Designing a minibinder against a bacterial VWFA domain-containing protein

The target was a bacterial VWFA domain-containing protein.

Target sequence: MSFLNLALTKDFIFVLSDGQITENEQAIRTHFKKFYVSPNGFLVGITGFHKISEEILVQLHYQPQLMPLEAQEFLLSALLRYKDKRYGLTKKVAYNAVIAFFNNGQPQARTYHMEEGKLSTMDYLGSSLISFPPDDIDFDPNKLISTYLKDGQSLLPKIQLLQRNALYRIAESSKTVNKTVFQEVIKKETQP

Starting minibinder: MPDKRRYVIEFARKRNLPGGRYAEIYRVTDEDGNVVELVVIFYDDDDNVIAVRRFRLDRRRRRR

All structures and binding outcomes described here were predicted by computation, and none was measured.

V52A, placed in the starting design, shifted predicted binding very unfavorably. Val52, on the binder's fourth strand, had rested against Glu73 in a target helix, and alanine kept no lasting contact. The binder's Tyr43 gained contact with target Arg81, and its Arg54 formed a salt bridge with Glu73, but these apparently could not make up for the smaller side chain. The starting design remained the incumbent, the best so far.

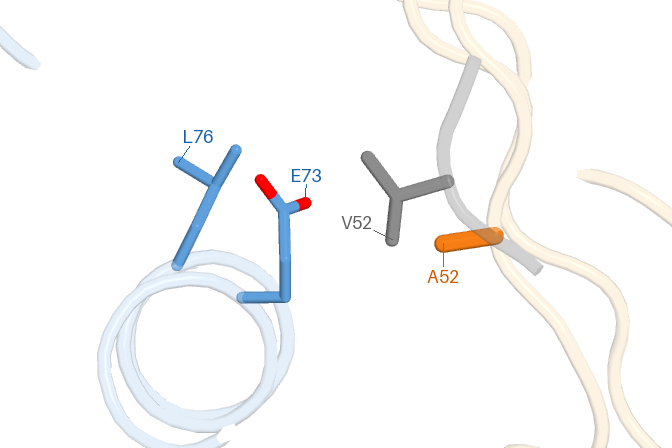
V52A beside target Glu73 and Leu76, with the old side chain gray, the new one orange and target residues blue. Here and below, any dashes link polar atoms that lie close in one sampled model; a bond that most other predictions lack is treated as absent in the text.

Variant V8S showed a loss in predicted affinity. On the binder's first strand, valine and serine alike only grazed target Lys118, Leu119 and Ser120, while binder Lys4 gained contact with target Met122. The contacts do not explain the loss, though serine's weaker preference for strands might.

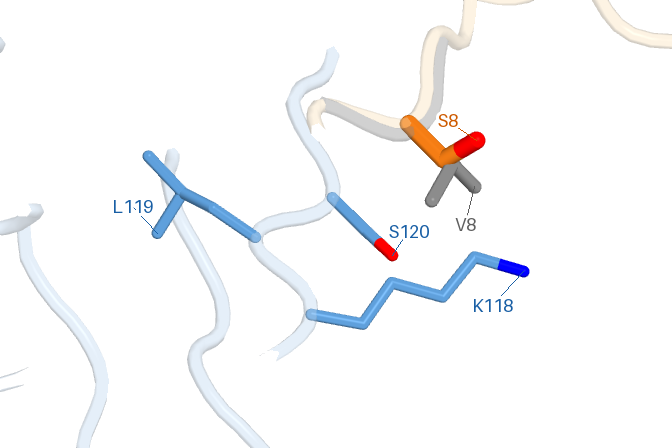
V8S beside target Lys118, Leu119 and Ser120.

With V8I and D32R made together, the binder was predicted to bind about equally well. Ile8 skimmed the same target residues as valine, loop position 32 stayed clear of the target, and binder Lys4 again met Met122. Isoleucine is beta-branched like valine, so it plausibly preserved the strand. Neither mutation was kept.

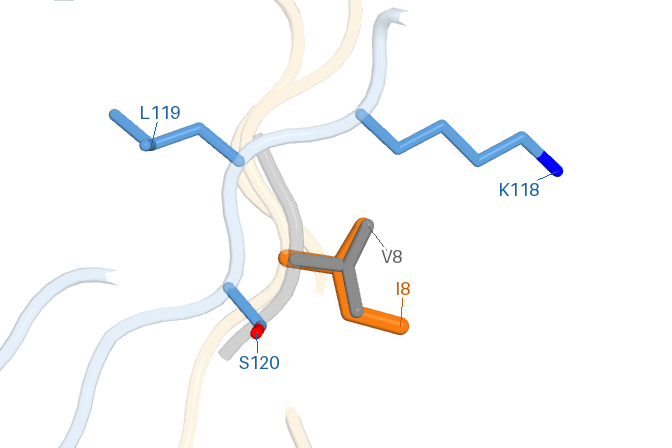
V8I beside target Lys118, Leu119 and Ser120.

For predicted binding, Y43L was roughly neutral and was not retained. Tyr43, on the binder's third strand, had only brushed target Arg81, and leucine lost that contact. Elsewhere, binder Asp3, Lys4 and Ile41 gained contacts with target Leu125, Met122 and Leu80, respectively, to no net benefit.

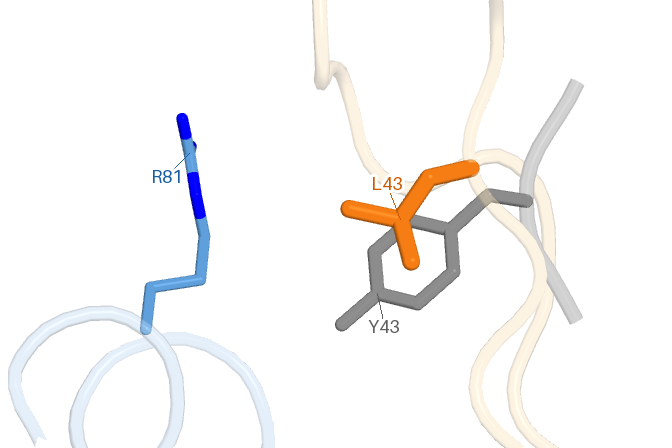
Y43L beside target Arg81.

The variant carrying R6K and Y26R had far lower predicted affinity than the incumbent and could not be placed reliably on the target. Binder Arg6 had lain against target Met122, and Tyr26, on the second strand, against Leu80 and Lys83. Replacing that ring with a positive charge beside a lysine was a plausible cause, but the mutations were not separated.

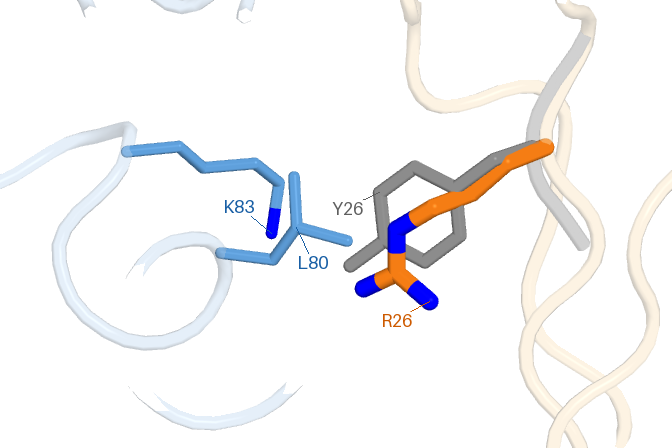
Y26R, laid onto the earlier design's pose, beside target Leu80 and Lys83.

R6F, introduced into the incumbent, shifted predicted binding favorably. Arginine at this first-strand position had contacted target Met122, whereas phenylalanine covered both Met122 and Ser120. These side chains project from the same face of a target strand, and a flat, nonpolar ring probably suited that surface better than a flexible, charged chain. This variant became the incumbent.

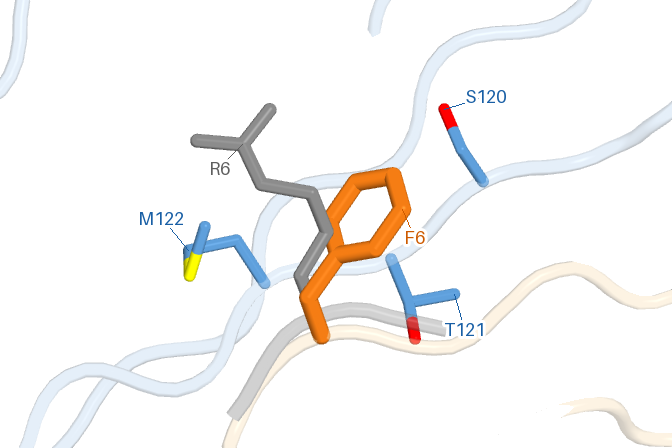
R6F beside target Ser120, Thr121 and Met122.

Combining V8P with Y26I brought a large loss in predicted affinity and left no dependable binding arrangement. Binder Val8 had made only marginal contact, but proline lacks a backbone NH and tends to disrupt strands. Binder Tyr26 had lain against target Leu80 and Lys83 and hydrogen-bonded to Lys83, which an isoleucine side chain cannot do. Either mutation could have been responsible.

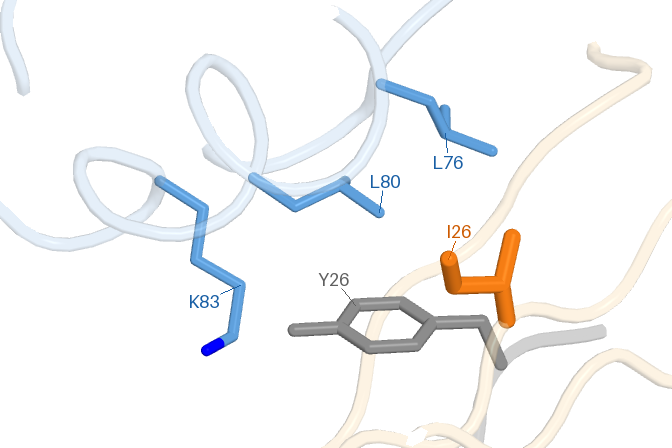
Y26I, laid onto the earlier design's pose, beside target Leu76, Leu80 and Lys83.

When F6V and Y7N were made, the binder was expected to bind far worse. Val6 kept contact with target Met122 but no longer reached Ser120. Asn7 retained tyrosine's backbone hydrogen bond with target Thr121. The lost ring was the visible change, although asparagine, a poor strand former, may have contributed.

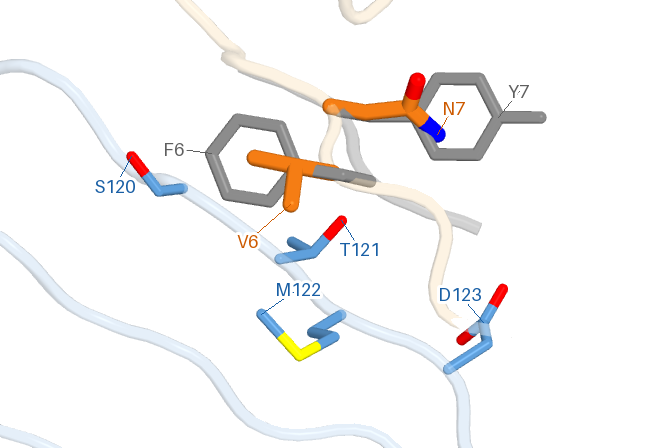
F6V and Y7N beside target Ser120, Thr121, Met122 and Asp123.

For modelled binding, K4R was detrimental. Neither lysine nor arginine at this binder loop position held a steady contact with the target, so the contacts offer no explanation.

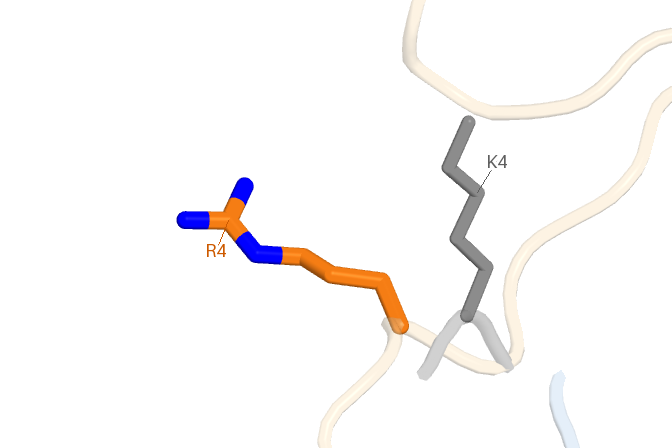
K4R, with no target residue close enough to be drawn.

The E10Q and F11T variant fell far below the incumbent in predicted affinity, and its placement was uncertain. On the binder's first strand, Glu10 had lain against target Lys118 and formed a salt bridge with it, while Phe11 had rested on Lys83. The mutations removed a complementary charge and an aromatic surface at once, so their shares of the loss were unknown.

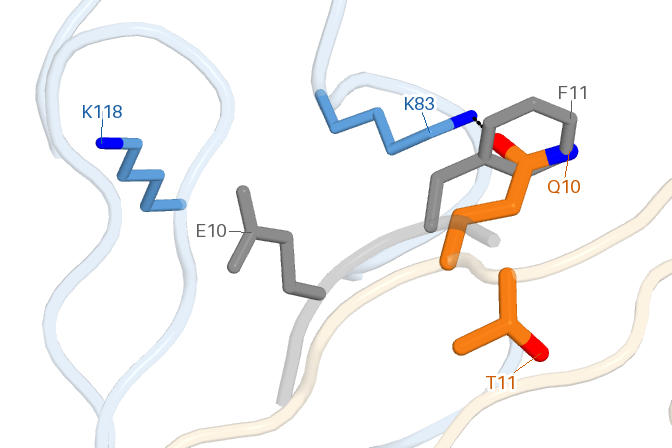
E10Q and F11T beside target Lys83 and Lys118.

Placing F6D in the incumbent moved predicted binding sharply in the unfavorable direction. Aspartate still touched target Met122 but lost Ser120. Binder Arg5 also stopped resting against target Asp123, although Ile9 gained contact with Thr121. A short, charged side chain was probably a poor partner for the nonpolar methionine.

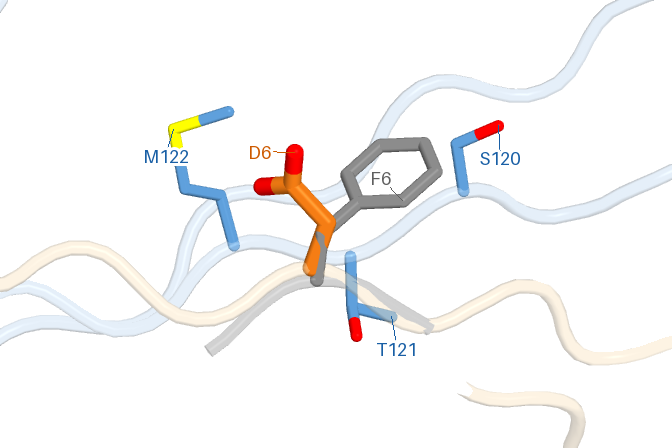
F6D beside target Ser120, Thr121 and Met122.

Variant E10T showed a large loss in computed affinity. Threonine only grazed target Lys118, and the salt bridge disappeared. A new contact between binder Val39 and target Leu76 did not compensate. Because threonine favors strands, this single mutation pointed to glutamate's charge and reach as the important properties.

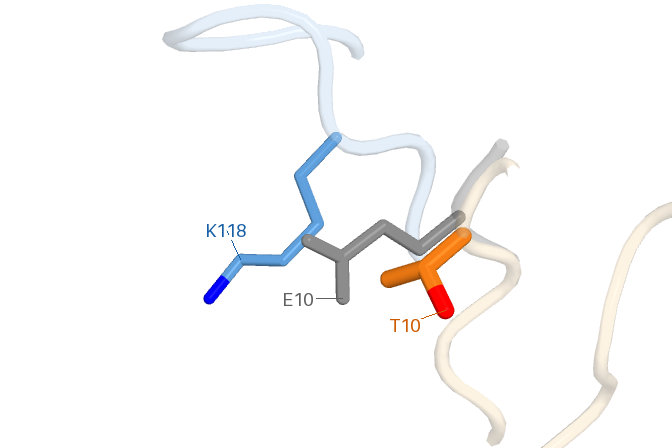
E10T beside target Lys118.

Once F6L was made, the binder was predicted to bind worse. Leucine kept target Met122 but missed Ser120, and binder Arg5 again ceased to rest on Asp123. The drop was smaller than with aspartate, suggesting that nonpolar character helped but did not replace the breadth of the ring.

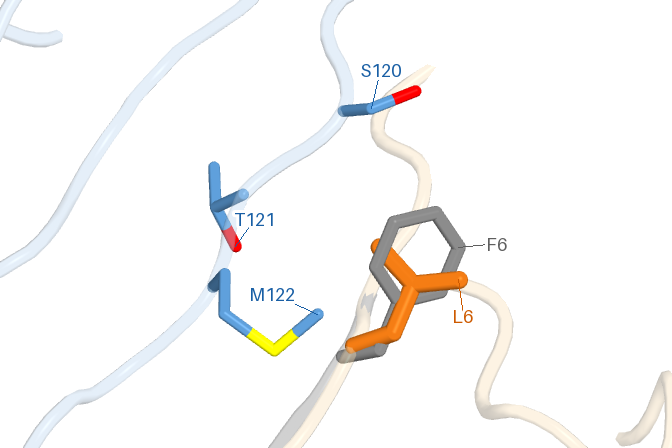
F6L beside target Ser120, Thr121 and Met122.

For predicted binding, the combination of Y7H and R54H was beneficial. His7 preserved the backbone hydrogen bond with target Thr121. On the binder's fourth strand, Arg54 had only skirted target Glu73 and Leu76, whereas His54 settled against Glu73 and hydrogen-bonded to it. That new contact was a plausible source of the gain, but neither mutation was tested alone. Both were carried forward with Phe6 as the new incumbent.

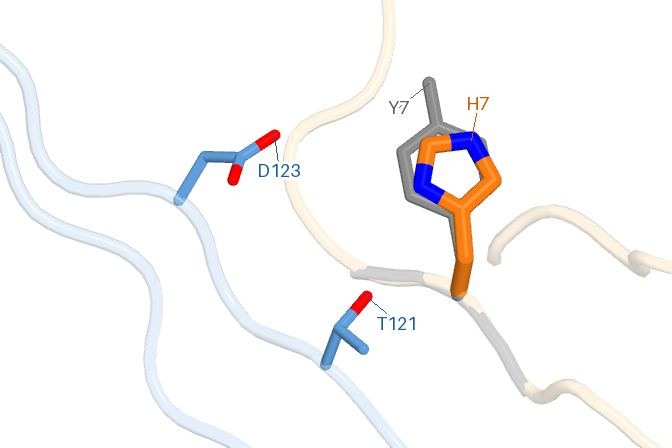
Y7H beside target Thr121 and Asp123.

The variant with K4R and R5K was similar to the incumbent in predicted affinity. In the binder's loop, Arg4 just reached target Asp123. Lys5 kept the backbone pairing with Asp123 but lost arginine's additional hydrogen bond to that backbone and its contact with Met122. Those side-chain contacts seemed dispensable in this combination, and the incumbent stayed.

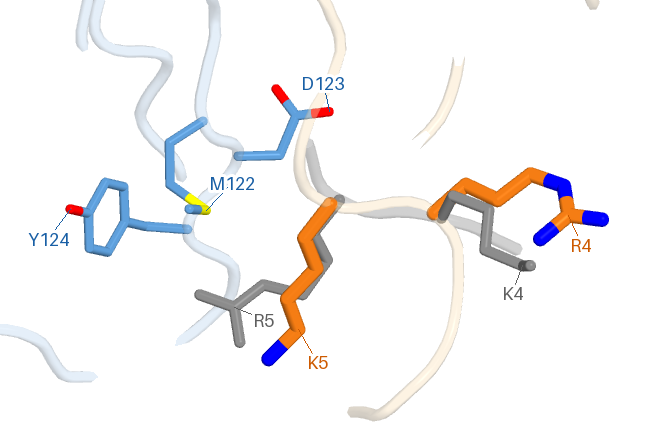
K4R and R5K beside target Met122, Asp123 and Tyr124.

K4R alone, placed in this incumbent, left predicted binding about where it was. Binder Arg4 now lay against target Met122, where lysine had made no steady contact. The same mutation had hurt the previous incumbent, so its effect appeared to depend on context. It was not kept.

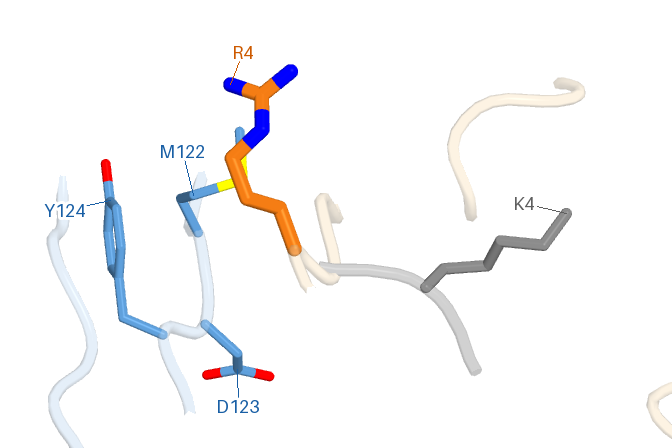
K4R beside target Met122, Asp123 and Tyr124, with the old binder laid onto the new pose.

Pairing F11L with I41F produced a large loss in predicted affinity, with no trustworthy position on the target. Binder Phe11 had contacted target Lys83, and third-strand Ile41 had fitted against Ser77 and Leu80. Leucine may have covered too little, or phenylalanine may have crowded the target helix, and the variant could not distinguish these possibilities.

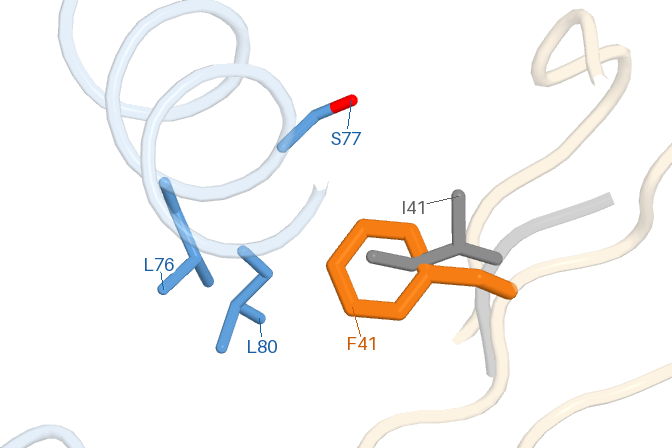
I41F beside target Leu76, Ser77 and Leu80.

With D3N and K4R made, the binder was expected to bind about equally well. Neither original loop residue had held the target. Asn3 now lay against target Leu125 and formed a backbone hydrogen bond with it, while Arg4 contacted Met122 and Tyr124. Added contacts did not guarantee a gain, and the incumbent stayed.

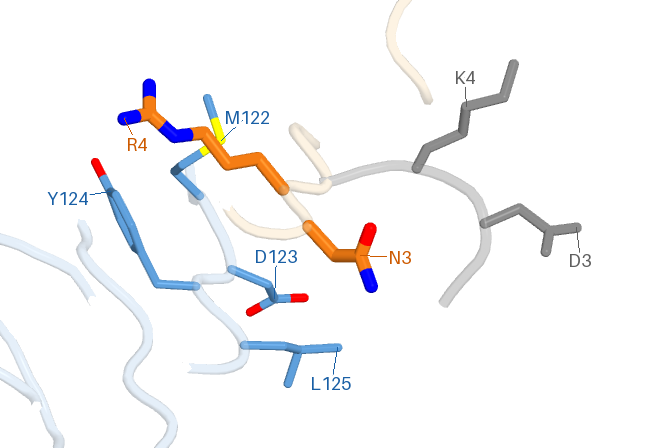
D3N and K4R beside target Met122, Asp123, Tyr124 and Leu125, with the old binder laid onto the new pose.

The best design overall carried R6F, Y7H and R54H. Its predicted binding was far better than that of the starting design, and its interface was modelled with confidence.

Final minibinder: MPDKRFHVIEFARKRNLPGGRYAEIYRVTDEDGNVVELVVIFYDDDDNVIAVRHFRLDRRRRRR

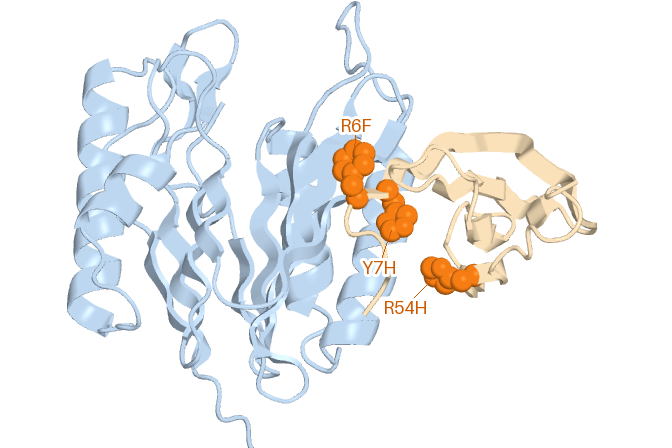
The final complex, with the target pale blue, the binder pale orange and the side chains that differ from the start as orange spheres.

The predictions favored a binder that paired along the target's strand, with backbone hydrogen bonds from binder Arg5, His7 and Ile9 to target Asp123, Thr121 and Leu119. Along that stretch, they preferred an aromatic ring at binder position 6 over target Ser120 and Met122, a beta-branched residue at position 8, and glutamate at position 10 opposite target Lys118.

Against the target's helix and the adjoining loop, the favored design used binder Phe11 and Tyr26 on Lys83, Glu24 in a salt bridge with that lysine, and Ile9, Tyr26 and Ile41 on Leu80. Near target Glu73, it kept binder Val52, although that residue was not a steady contact in the final model, and added the hydrogen-bonding His54. The evidence for positions 7, 11, 26, 41 and 54 came only from paired mutations.

The predictions disfavored smaller or charged replacements for binder Phe6, serine at position 8, removal of the charge and reach of Glu10, and alanine at position 52. Proline in the pairing strand was also suspect, and extra contacts from loop positions 3 and 4 brought no predicted advantage.